# Side-chain edits in a minibinder against acyl carrier protein

Target, a eukaryotic acyl carrier protein: MDDRSTLRVETDDGNAGRATTQSACRAYGAGFLNEDEVTARVVSVVKNFAKVDASKVTATSAFAGDLGLDSLDTVEVVMAMEEEFAVEIPDAEADKIQSIPEAVSYLAANPNAK

Starting binder, 63 residues: SLTRRVARESERALRRERPESIREALEVVRRVARRFGVEVSSELFYALYFVLKRYKRVLRARQ

Modelled complex:
Amino acid sequence: MDDRSTLRVETDDGNAGRATTQSACRAYGAGFLNEDEVTARVVSVVKNFAKVDASKVTATSAFAGDLGLDSLDTVEVVMAMEEEFAVEIPDAEADKIQSIPEAVSYLAANPNAK
Amino acid sequence: SLTRRVARESERALRRERPESIREALEVVRRVARRFGVEVSSELFYALYFVLKRYKRVLRARQ
Repeated sequence: MDDRSTLRVETDDGNAGRATTQSACRAYGAGFLNEDEVTARVVSVVKNFAKVDASKVTATSAFAGDLGLDSLDTVEVVMAMEEEFAVEIPDAEADKIQSIPEAVSYLAANPNAK
Repeated sequence: SLTRRVARESERALRRERPESIREALEVVRRVARRFGVEVSSELFYALYFVLKRYKRVLRARQ
């Protein structure tokens, strides 16, 4: 019973199953990360900053207004996200990333993000 | 322009001080910007992001 009740019952038909092949991943020449996964990873990156109070980091936190980061701190955060997702964020796009939702929006829409 | 001068001086300071981490490099750049009395704007963010990304590649090349 444990073998079948571990998590498999709901996965058998590809509703969210690991037995599925991700067969519904219709890439249009690029794969996109799941937005919830991106959010969790971005939050994790920000929480690991020594200057940041991890208890204040939420999926909606603004870097300056909520977390007290200045612009150079934000540069460091953006650079840490580049490392986490293995992407290069163009200067023009990095300038727009001033909060966790903005970072998630960019990364989830970036087909090269891993 | 003031942004270009801050960026150029930041690169010179990085070459001179050769910080061994991005955190230390950020402190070098912050000190330069503070010396020029500049407020952080979109132009300054863009310029310093470029400088620090180039320096990050230098650090990787040392490893």

The site was a mostly helical stretch of the target, where hydrophobic Leu72, Val75, Val78 and Met79 lay among acidic residues running from Asp70 to Asp95. The binder faced it with helices 2 and 3 and the loop between them. All structures and outcomes here were computed predictions, not measurements. Each design made one edit to the current lead, initially the starting binder, and was compared with it.

## Design 1: Arg30Met

The binder was altered by Arg30Met, and its predicted grip loosened. On helix 2, Arg30 had formed salt bridges with target Asp70 and Asp73 and rested against Leu72, despite the nearby positive charge of target Lys51. With methionine, no reliable pose emerged, perhaps because a neutral side chain could not replace those bridges. The edit was dropped.

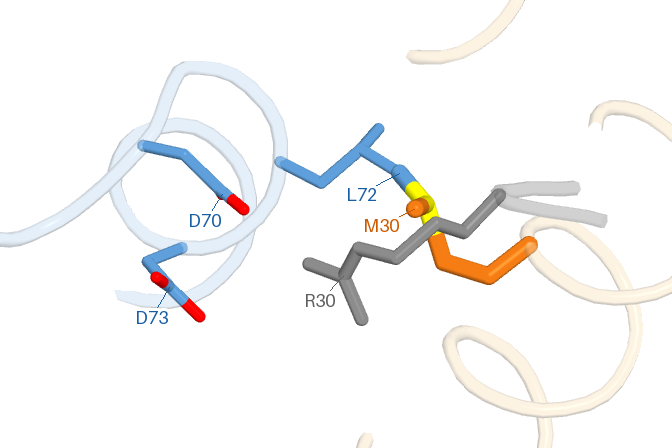
Arg30Met with target Asp70, Leu72 and Asp73, showing the old side chain in gray, the new one in orange and target residues in blue. Each close-up shows one of several predicted models, with close polar atoms joined by dashes; the text counts only contacts that most of the models share.

## Design 2: Arg23Ser

Taken on its own, Arg23Ser appeared neutral for predicted binding. Arg23, on helix 2, had only grazed target Glu76, whereas serine hydrogen-bonded to it. The new bond brought no evident advantage, and the current lead stayed.

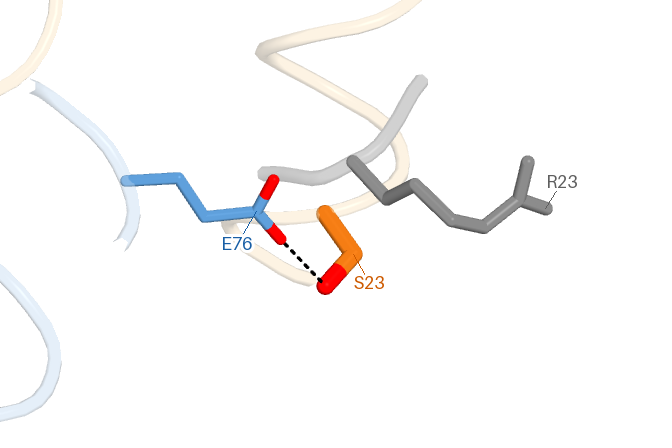
Arg23Ser with target Glu76.

## Design 3: Arg60Lys

The binding prediction for Arg60Lys was essentially no change. Arg60, near the end of helix 3, had paired with target Glu83, while lysine found no consistent partner. That salt bridge seemed dispensable, and the edit was not kept.

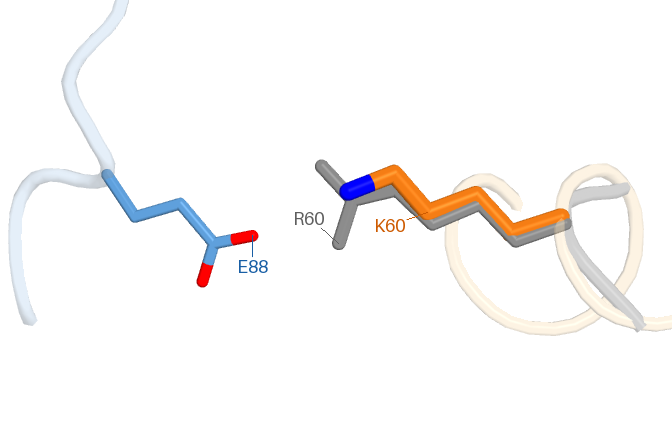
Arg60Lys with target Glu88, the old binder superimposed on the new pose.

## Design 4: Arg57Asn

Carrying Arg57Asn, the binder was expected to attach about as firmly. This helix 3 position went from a salt bridge with target Glu88 to a glancing contact, and binder Leu48 lost its packing against target Leu72. Both losses seemed tolerable, but the current lead remained.

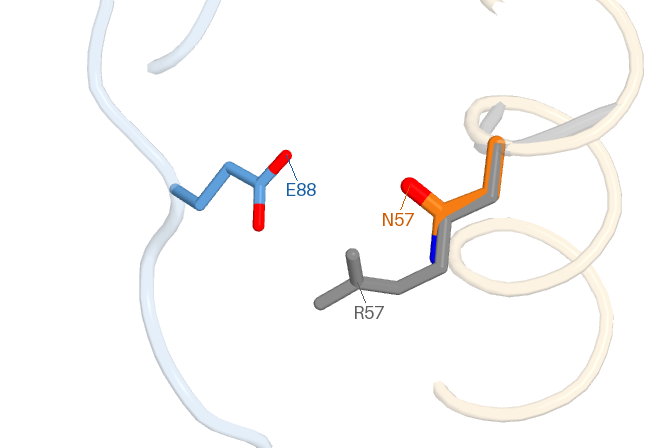
Arg57Asn with target Glu88, the old binder superimposed on the new pose.

## Design 5: Leu26Arg

Leu26Arg was predicted to lower affinity. On helix 2, Leu26 had lain against target Leu72 and Glu76, and the arginine version could not be placed with confidence. Even with a glutamate nearby, this spot probably needed compact, nonpolar packing more than charge. Leucine stayed.

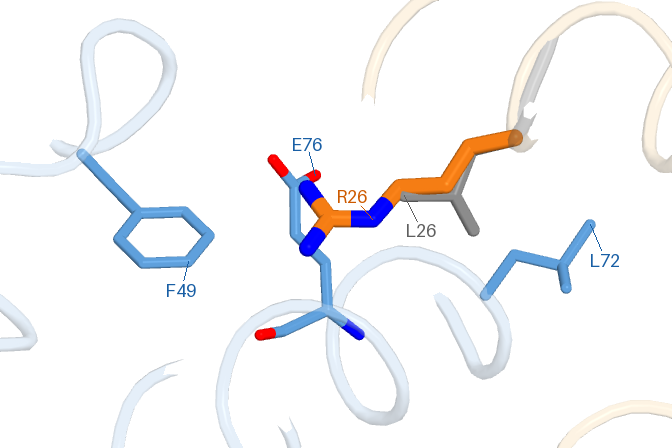
Leu26Arg laid onto the earlier pose, with target Phe49, Leu72 and Glu76.

## Design 6: Tyr49Phe

Altering the binder by Tyr49Phe left its modelled grip about the same. The helix 3 ring still touched target Val75, Val78, Asp91 and Ala94, but removing the hydroxyl cost the hydrogen bonds to Glu82 and the Ile89 backbone. This suggested that the ring did most of the work. The edit was not carried forward.

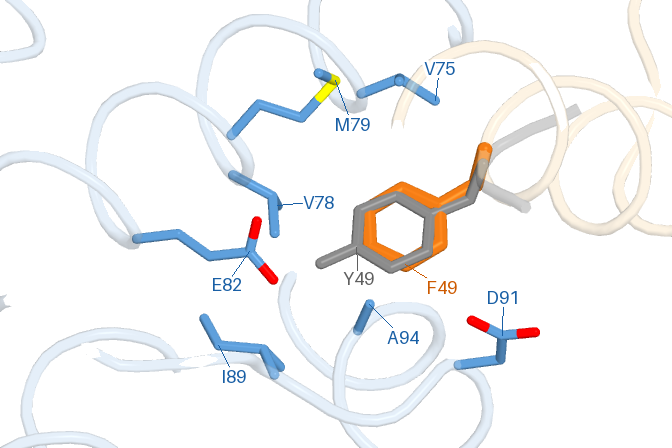
Tyr49Phe with target Val75, Val78, Met79, Glu82, Ile89, Asp91 and Ala94.

## Design 7: Lys56Arg

By itself, Lys56Arg appeared to favor binding in the prediction. Lys56, on helix 3, had packed against target Met79, hydrogen-bonded to its backbone and formed a salt bridge with Glu83. Arginine stayed against Met79 and engaged Glu82 as well as Glu83, plausibly because its broad guanidinium group could span neighboring carboxylates. This design became the current lead.

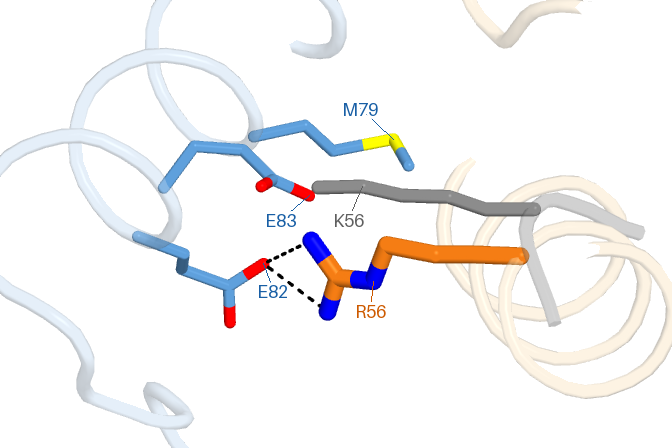
Lys56Arg with target Met79, Glu82 and Glu83.

## Design 8: Arg23Ser

For Arg23Ser, now alongside Arg56, the computed binding showed no real change. Arg23 had no lasting target contact in the current lead. Serine again hydrogen-bonded to target Glu76, while binder Tyr46 lost touch with target Asp91. The edit was set aside.

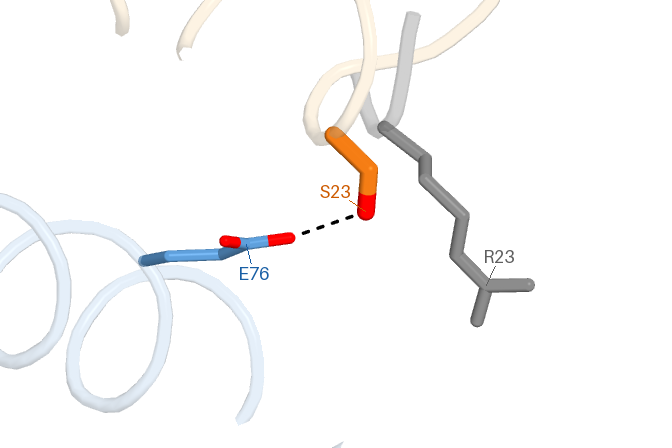
Arg23Ser beside target Glu76.

## Design 9: Tyr46Lys

With Tyr46Lys, the binder was predicted to attach far more firmly. Tyr46, on helix 3, had rested against target Asp91, and lysine reached both Asp91 and Asp95. Elsewhere, hydrogen bonds appeared from the binder's Val40 backbone to target Ser71 and from binder Ser42 to target Asp95, and binder Lys53 packed against target Glu82.

Lys46 itself made no salt bridge, but a flexible, positive side chain may have suited this acidic patch and let its neighbors settle closer. This became the current lead, with Arg56 retained.

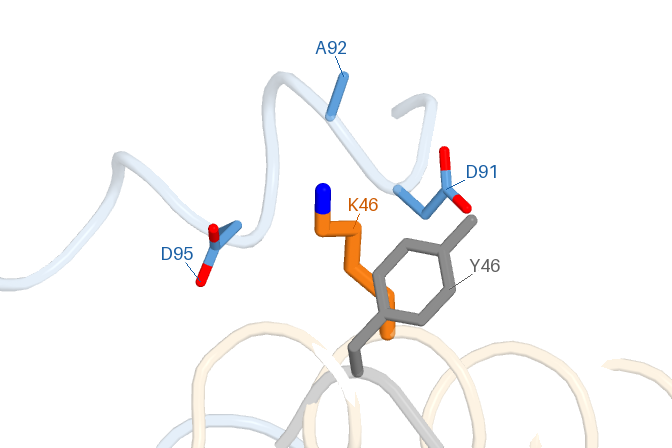
Tyr46Lys with target Asp91, Ala92 and Asp95.

## Design 10: Leu52Lys

Leu52Lys was predicted to reduce affinity sharply. Leu52, on helix 3, had sat against target Met79, and the lysine version had no dependable pose. Putting a charge into that hydrophobic contact was probably costly, so the edit was discarded.

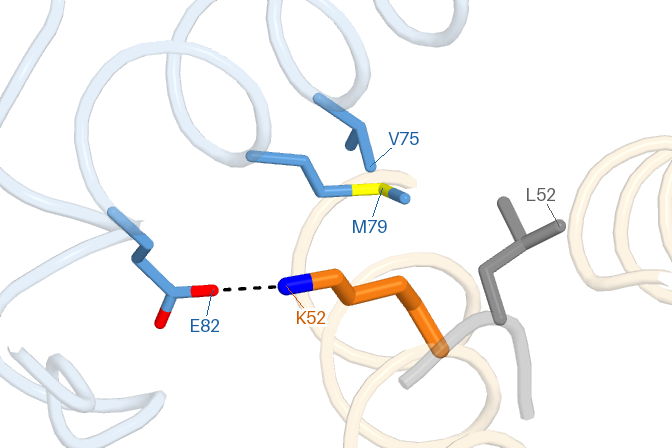
Leu52Lys with target Val75, Met79 and Glu82.

## Design 11: Arg30Pro

The binder received Arg30Pro, and its modelled grip loosened greatly. Proline still touched target Leu72, but the salt bridges to Asp70 and Asp73 disappeared. Binder Val40 also lost its hydrogen bond to target Ser71, and binder Lys53 its packing against target Glu82. As with methionine, the missing charge was a likely cause, and proline may also have strained helix 2. Arg30 stayed.

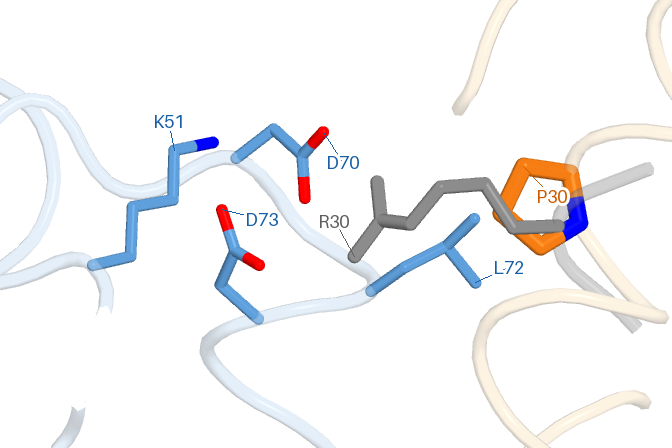
Arg30Pro with target Lys51, Asp70, Leu72 and Asp73.

## Design 12: Arg56Met

Taken alone, Arg56Met appeared strongly unfavorable for predicted binding. Methionine preserved the packing against target Met79 but lost the hydrogen bond to its backbone and the salt bridges with Glu82 and Glu83. A bridge gained between binder Arg57 and target Glu88 did not make up the difference. Packing alone seemed insufficient here, and Arg56 was retained.

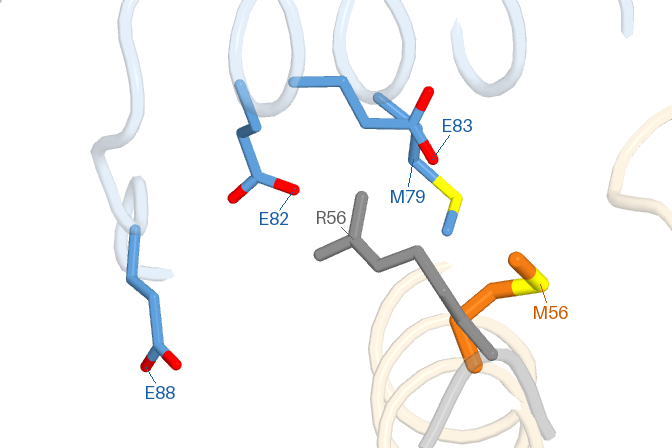
Arg56Met with target Met79, Glu82, Glu83 and Glu88.

## Design 13: Leu52Asn

The binding prediction for Leu52Asn was a large loss. Where leucine had covered target Met79, the small, polar asparagine left the binder's placement uncertain. Together with the lysine result, this pointed to a need for hydrophobic bulk, beyond simply avoiding charge. The current lead was unchanged.

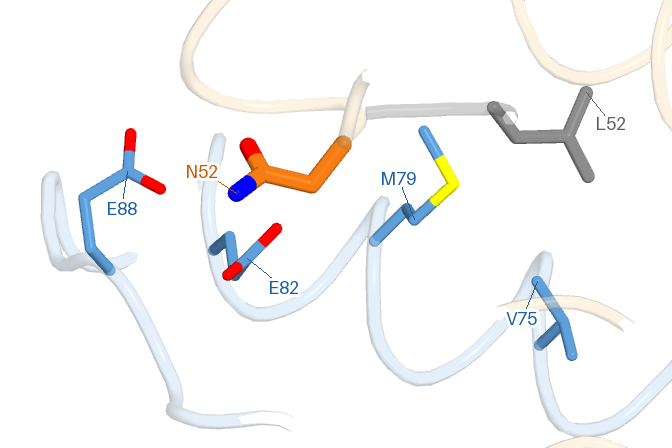
Leu52Asn laid onto the earlier pose, with target Val75, Met79, Glu82 and Glu88.

## Design 14: Phe50Arg

Carrying Phe50Arg, the binder was expected to hold on more firmly. Phe50, on helix 3, had made no consistent target contact, whereas arginine lay against target Asp91 and formed a salt bridge with it. Engaging that aspartate apparently outweighed losing the hydrogen bond from binder Val40 to target Ser71. This became the current lead, keeping Lys46 and Arg56.

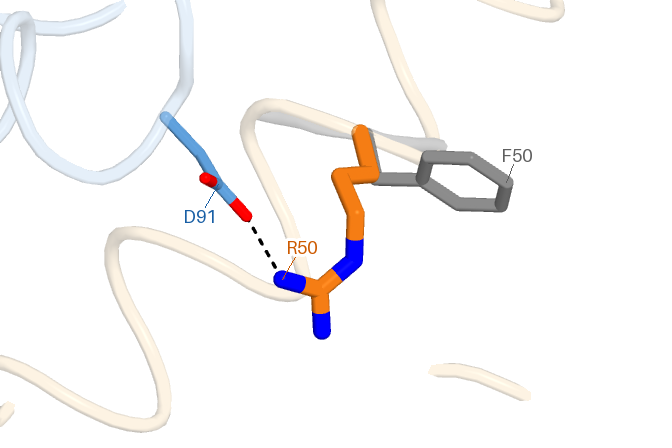
Phe50Arg with target Asp91.

## Design 15: Arg50Asn

Arg50Asn was predicted to roughly preserve affinity. A hydrogen bond to target Asp91 replaced arginine's packing and salt bridge. The advantage over phenylalanine may therefore have come from giving Asp91 a polar partner, charged or not. Arg50 stayed.

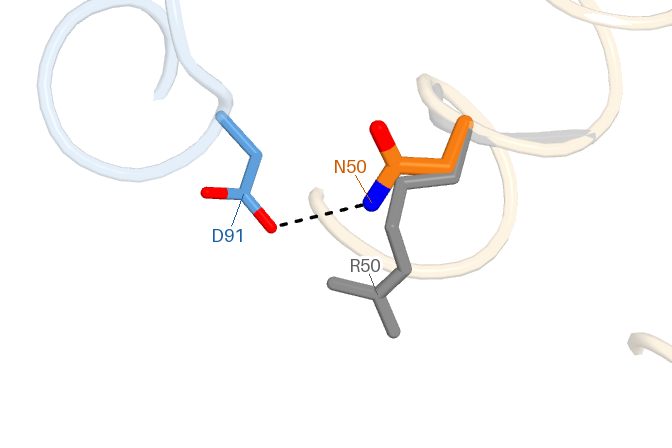
Arg50Asn with target Asp91.

## Design 16: Leu48Lys

Altering the binder by Leu48Lys made its predicted grip far weaker. Like leucine, lysine reached target Leu72 from helix 3. However, binder Val40 and Phe45 came away from target Ser71, and binder Ser42 lost its hydrogen bond to target Asp95. A charge in this nonpolar spot probably disturbed how the loop and the start of helix 3 sat. The edit was dropped.

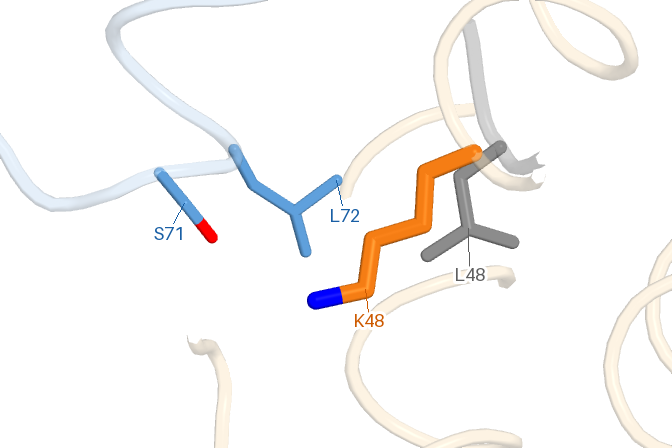
Leu48Lys with target Ser71 and Leu72.

## The final design: Tyr46Lys, Phe50Arg and Lys56Arg

Design 14 was the overall best, with a confidently modelled interface and far better predicted binding than the starting binder.

Final sequence: SLTRRVARESERALRRERPESIREALEVVRRVARRFGVEVSSELFKALYRVLKRYRRVLRARQ

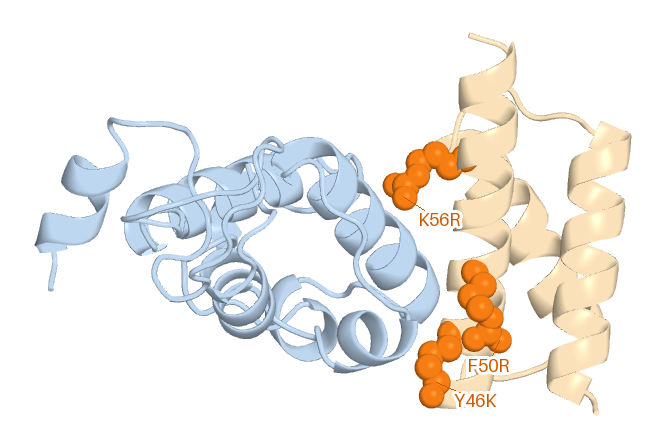
The whole final complex, with the target in pale blue, the binder in pale orange and the Tyr46Lys, Phe50Arg and Lys56Arg side chains as orange spheres.

## What this target wanted from a binder

The predictions favored a hydrophobic center bordered by positive or polar side chains. In the center, binder Leu26 and Leu48 met target Leu72, and binder Leu52 met target Met79. Either tyrosine or phenylalanine served at binder position 49, and Phe45 also packed broadly, though it was never edited.

Around that center, the predictions favored arginine at binder position 30 for target Asp70 and Asp73, arginine at 56 for Glu82 and Glu83, lysine at 46 for Asp91 and Asp95, and arginine or asparagine at 50 for Asp91. Binder positions 23, 57 and 60 tolerated the edits tried, so not every salt bridge seemed to matter equally.

The predictions disfavored removing the charge at 30 or 56 and putting a polar residue at 52. Acidic as the site was, they also disfavored positive charge in place of the leucines at 26, 48 and 52.